# Side-chain replacements in a nanobody designed against a YqcC-like protein

The target was a YqcC-like domain-containing protein from Erwiniaceae.

Target sequence: MSREQQVQQRLLAIESLLKQAGLWQYVAPVSEAFTSTEPFCLDTMTPLQWLQWILLPRMQALLDAGAPLPVSMALAPYYEVALEGEIPERAQLLHLLNEFDQLFESP

Starting nanobody, numbered sequentially along the chain: EVQLVESGGRLVRTGGSLRLSCAASGFTVSLFDMGWFRQAPGKEREVVAAINGFTGGTWHADFVKGRFTISRDNAKNTVYLQMNSLKPEDTAVYYCAARGGFGDIRSPEDYDYWGQGTQVTVSS

All structures and binding outcomes described here were predicted by computation, not measured.

## Round 1: L31S

Predicted binding to the target after L31S was greatly reduced. In the starting design, Leu31 of CDR1 rested against target Leu62; with serine, the binder had no reliably placed pose. A small, polar side chain probably covered this nonpolar helix surface poorly.

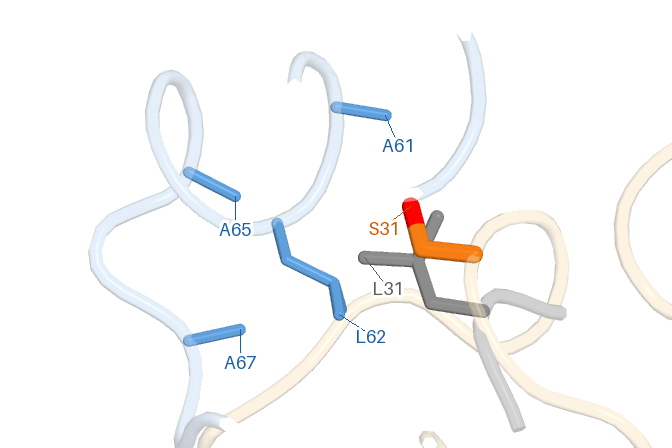
L31S near target Ala61, Leu62 and Ala65, with the old side chain in gray, the new one in orange and target residues in blue. Here and below, any dashes link polar atoms that lie close in one sampled model; a bond that most other predictions lack is treated as absent in the text.

## Round 2: G100R

Per the model, G100R probably lowered affinity for the target. Gly100 of CDR3 had only grazed target Arg58, Leu62 and Pro70, and the variant gave no dependable complex. Arginine may have been too bulky here, and it would also have brought a positive charge near that of target Arg58.

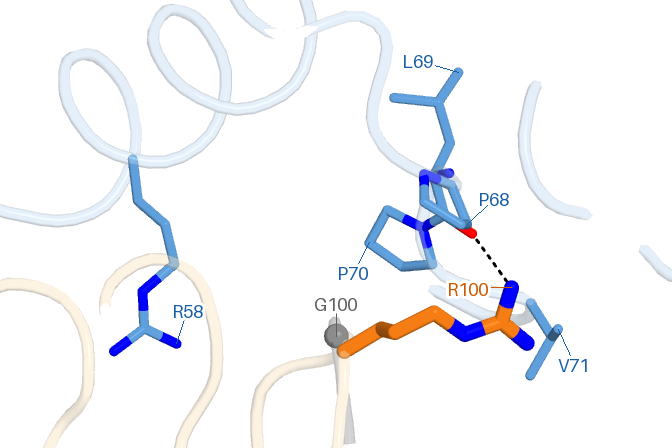
G100R beside target Arg58 and the stretch from Pro68 to Val71.

## Round 3: D33E+G100V

Carrying D33E+G100V, the binder was predicted to bind worse than the working design. Asp33 of CDR1 had formed a salt bridge with target Arg58, which binder Gly100 also brushed. Glutamate kept the charge on a longer arm, while valine added branched bulk. Either could have disturbed the fit, but the pose was uncertain and their effects could not be separated.

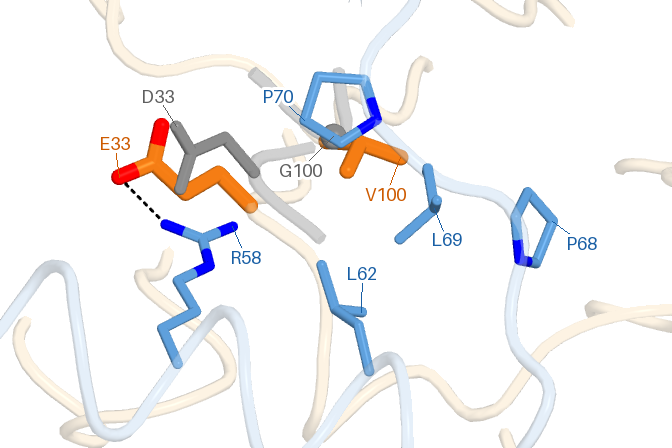
D33E+G100V with target Arg58, Leu62, Pro68 and Pro70.

## Round 4: F54L+F102Y

When F54L+F102Y was introduced into the working design, modelled binding declined sharply. Phe54 of CDR2 had lain against target Pro57 and Arg58, while Phe102 of CDR3 nestled among target Trp50, Leu55, Arg58, Met59 and Met73. No clear binding mode remained. Burying a tyrosine hydroxyl in that largely hydrophobic pocket may have been costly, although the leucine could also have contributed.

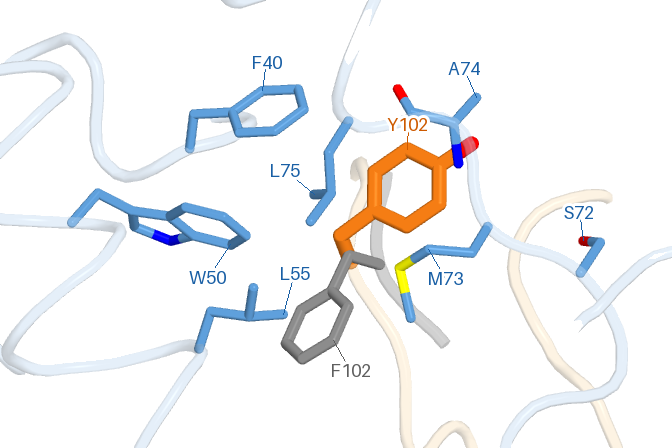
F102Y among target Phe40, Trp50, Leu55 and Met73.

## Round 5: F54Q

Swapping in F54Q left predicted binding about equally good. Binder Gln54 gave up the ring's packing against target Pro57 and Arg58 and only skimmed Trp53 and Ile54. Binder Thr55 lost its hydrogen bond to the backbone of target Phe34, but binder Asp112 gained one to the backbone of target Val71, and binder Tyr113 met target Pro68. These shifts may have cancelled out. The replacement was not kept.

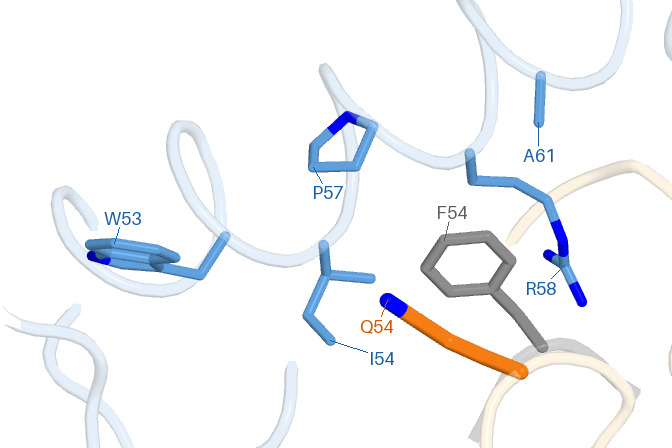
F54Q beside target Trp53, Ile54, Pro57 and Arg58.

## Round 6: R106M

Computed binding after R106M was much weaker. Arg106 of CDR3 had made a salt bridge with Glu38 in a target loop, and the variant could not be placed with confidence. Methionine is long and flexible but uncharged, so the missing ion pair was the likely cause.

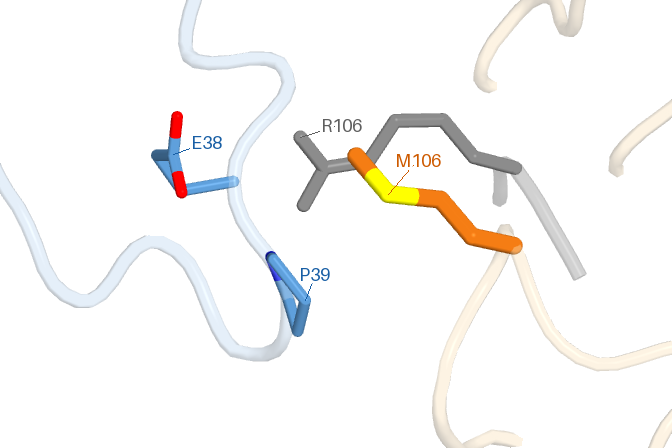
R106M next to target Glu38 and Pro39.

## Round 7: D33W

According to the model, D33W probably lowered affinity by a wide margin. It removed the binder carboxylate that had paired with target Arg58, and no convincing pose emerged. Both the lost charge and the large indole ring may have mattered.

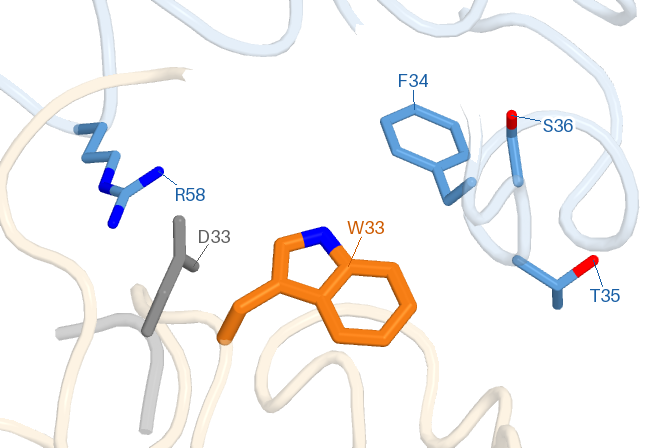
D33W with target Phe34, Thr35, Ser36 and Arg58.

## Round 8: F102Y+R106F

With F102Y+R106F, the binder was expected to bind far worse than the working design. Binder Phe102 had filled the hydrophobic pocket and Arg106 had paired with target Glu38; the variant had no settled pose. Given round 6, losing the arginine could have been enough, so the cost of the tyrosine itself remained unknown.

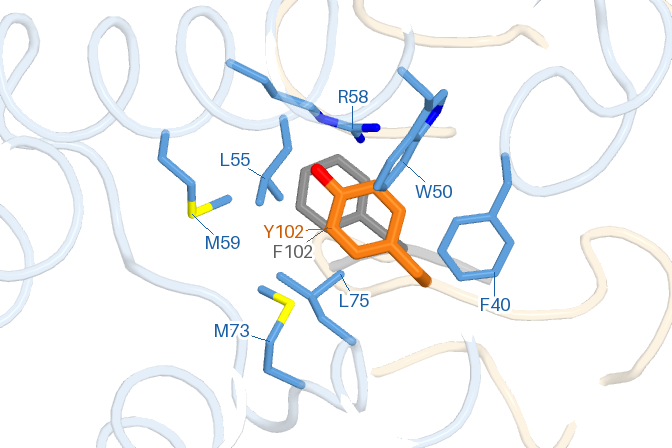
F102Y surrounded by target Trp50, Leu55, Arg58, Met59 and Met73.

## Round 9: L31R

When L31R was introduced, predicted binding fell steeply. Binder Leu31 had leaned on target Leu62, whereas arginine left the complex poorly defined. A small polar residue and a long charged one had now both fared badly, suggesting that this position preferred a nonpolar side chain.

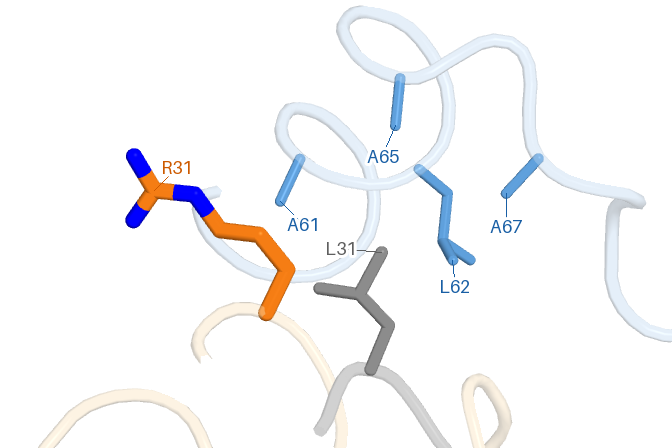
L31R near target Ala61, Leu62, Ala65 and Ala67.

## Round 10: T58R+G103R

Modelled binding after T58R+G103R was reduced. Thr58 of CDR2 had made only glancing contact with target Thr37, as had Gly103 of CDR3 with target Pro39. Two large, charged side chains may have crowded this target loop, but there was no trustworthy pose to show it. The starting sequence remained the working design.

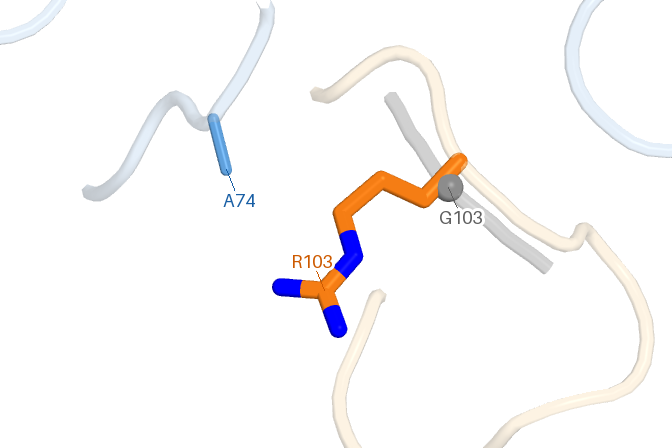
G103R with target Ala74.

## Round 11: G57A

Per the model, G57A probably gave a large boost in affinity. Gly57 of CDR2 had scarcely reached target Thr35 and Thr37, whereas alanine sat against Thr35. Elsewhere, the backbones of binder Gly100 and Gly101 gained hydrogen bonds to target Arg58, and binder Leu31 met target Ala61. Binder Thr55 lost its hydrogen bond to the backbone of target Phe34.

The added methyl group plausibly filled a small gap and restrained a flexible loop, helping the other loops seat. This variant became the working design.

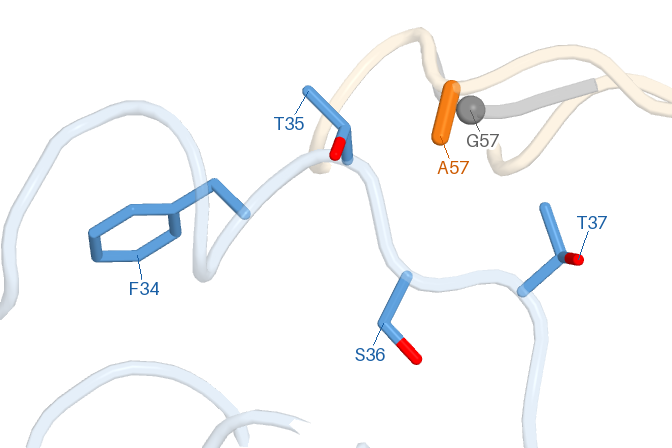
G57A beside target Phe34, Thr35, Ser36 and Thr37.

## Round 12: G100A+S107R

Carrying G100A+S107R, the binder was predicted to bind better than the working design. Binder Ala100 kept the backbone hydrogen bond to target Arg58 and added packing against Pro70, while the backbone of binder Leu31 also bonded to Arg58. Position 107 of CDR3 made no lasting target contact before or after. The contacts pointed to alanine's fit against the proline ring, but neither replacement was tried alone. Both were carried forward.

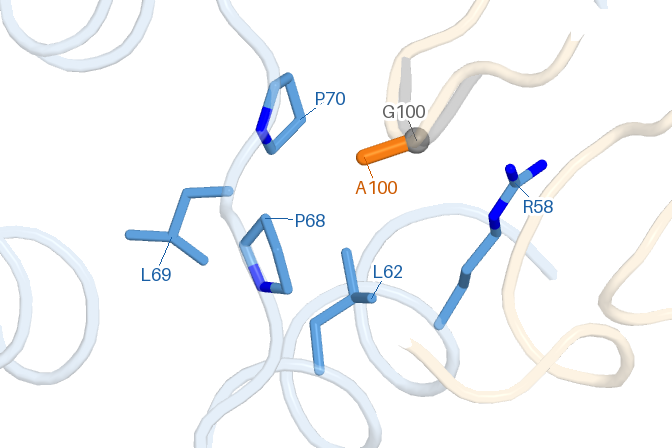
G100A with target Arg58, Leu62 and Pro70.

## Round 13: A100I

When A100I was introduced into the working design, computed binding declined sharply. Binder Ile100 retained the backbone hydrogen bond to target Arg58 and extended its packing from Pro70 to Pro68 and Leu69, but binder Asp112 came away from target Val71. The contacts alone did not explain so large a drop. Possibly the branched side chain was too big for the space and strained the fit of CDR3.

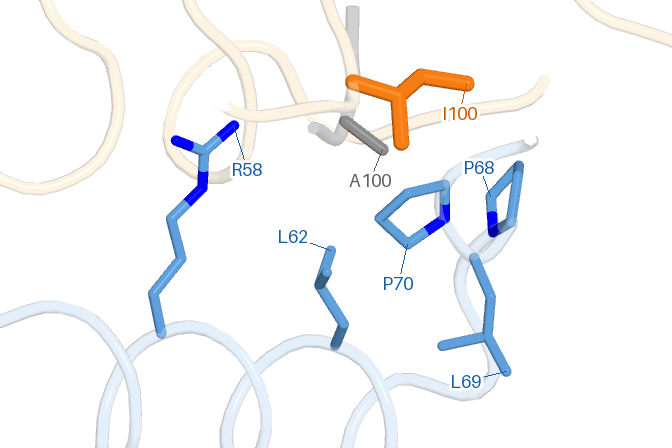
A100I against target Arg58, Pro68, Leu69 and Pro70.

## Round 14: D33E+A100V+G101A

Swapping in D33E+A100V+G101A left a far weaker binder in the prediction. Binder Glu33 failed to keep the salt bridge to target Arg58, and binder Ala101 lost the backbone hydrogen bond to that residue, merely brushing target Pro70 and Ser72. Binder Val100 preserved alanine's contacts.

Binder Leu31 also left target Ala61. Hydrogen bonds gained from binder Thr55 to the target Phe34 backbone and from the binder Arg99 backbone to target Arg58 did not compensate. A disrupted grip on Arg58 was a plausible cause, though no single replacement could be blamed.

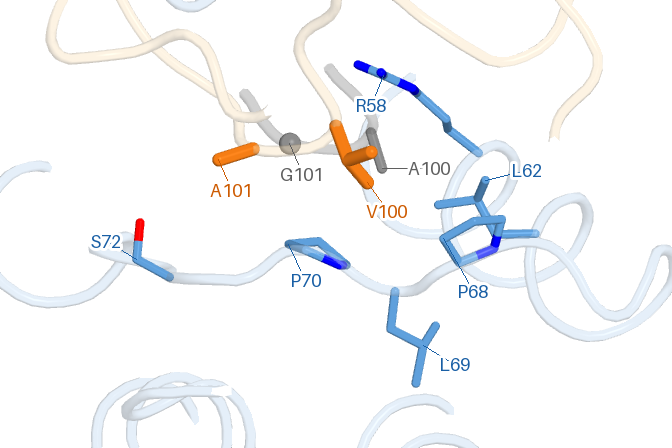
A100V+G101A near target Arg58, Pro70 and Ser72.

## Round 15: F32Q+F54D+A57L

Predicted binding after F32Q+F54D+A57L was greatly reduced. Phe32 of CDR1 had covered target Leu62 and Pro68, which glutamine hardly reached. Binder Asp54 traded packing against target Ile54, Pro57 and Arg58 for a salt bridge to Arg58, while binder Leu57 stayed on target Thr35.

Binder Leu31 lost its contacts with target Arg58, Ala61 and Leu62, although binder Phe102, Asp112 and Tyr113 gained interactions with target Ile54, Val71 and Pro68, respectively. The new salt bridge apparently could not offset so much lost nonpolar contact along the helix. The working design was unchanged.

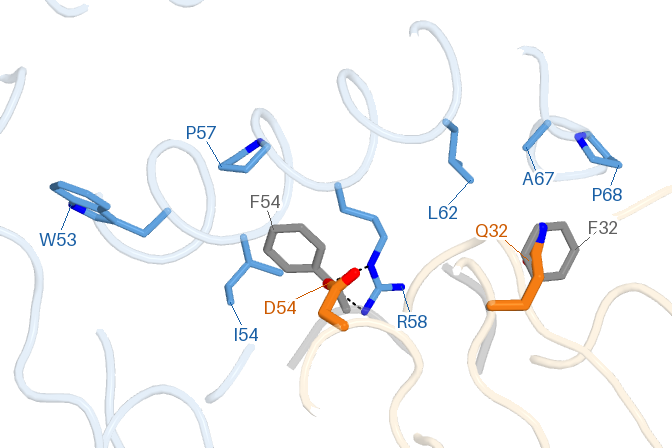
F32Q+F54D with target Ile54, Pro57, Arg58, Leu62 and Pro68.

## Round 16: F32L+N52L+R99Q

Per the model, F32L+N52L+R99Q probably raised affinity for the target. Asn52 of CDR2 had only grazed target Arg58, whereas leucine settled against target Thr37, and binder Arg106 gained a hydrogen bond to the Thr37 backbone. Binder Leu32 touched target Leu62 and Pro68 more lightly than phenylalanine had, and binder Leu31 lost its hold on target Arg58 and Leu62.

Position 99 of CDR3 stayed at the fringe of target Arg58, where neutral glutamine may have eased charge repulsion. That relief or the closer fit at Thr37 could have outweighed the losses, but the replacements were not tested separately. All three were kept.

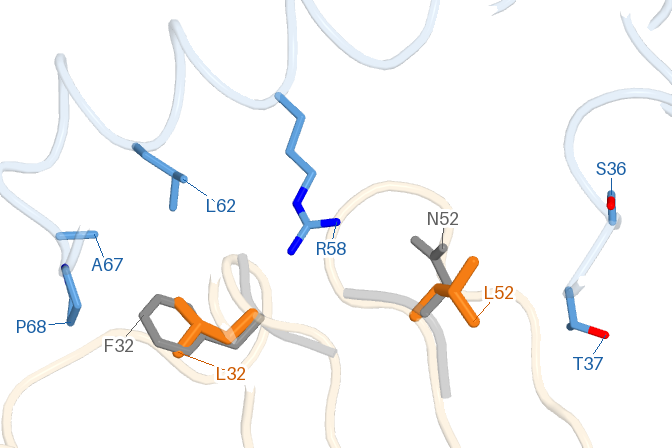
F32L+N52L with target Thr37, Arg58, Leu62 and Pro68.

## The final design

The best design came from round 16 and carried F32L+N52L+G57A+R99Q+G100A+S107R. It was predicted to bind far better than the starting nanobody, with a confidently modelled interface.

Final sequence: EVQLVESGGRLVRTGGSLRLSCAASGFTVSLLDMGWFRQAPGKEREVVAAILGFTGATWHADFVKGRFTISRDNAKNTVYLQMNSLKPEDTAVYYCAAQAGFGDIRRPEDYDYWGQGTQVTVSS

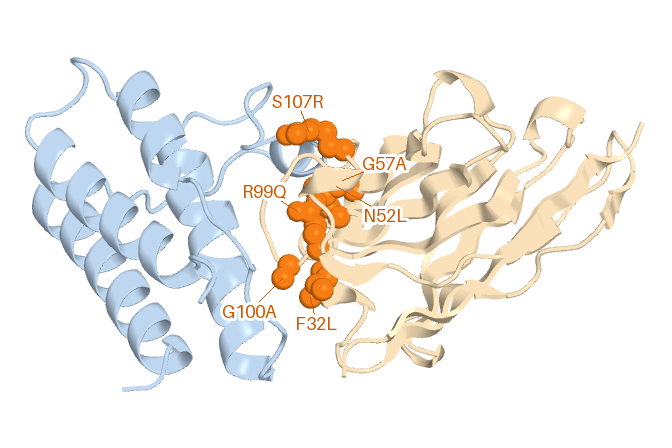
The final complex, with the target in pale blue, the binder in pale orange and the side chains that differ from the start as orange spheres.

## What the target wanted from a binder

The predictions favored a binder built around target Arg58, with a salt bridge from binder Asp33 and backbone hydrogen bonds from Ala100 and Gly101. Binder Phe102 occupied the neighboring hydrophobic pocket, Arg106 supplied a positive partner for target Glu38, and nonpolar Leu31 lay against the helix. Tyrosine at binder position 102 and glutamate at 33 appeared only in losing combinations, so the case against each was suggestive.

Modest nonpolar additions facing the target's loops accompanied every predicted gain: binder Ala57 on target Thr35, Ala100 on Pro70 and Leu52 on Thr37. Only Ala57 was shown to help by itself. The binder's aromatic rings at 54 and 32 seemed less essential, since glutamine was tolerated at the former and leucine, alongside other replacements, at the latter.

The predictions disfavored removing either salt bridge, placing polar or charged residues at binder position 31, and going larger than alanine at position 100, even when the extra bulk made new contacts.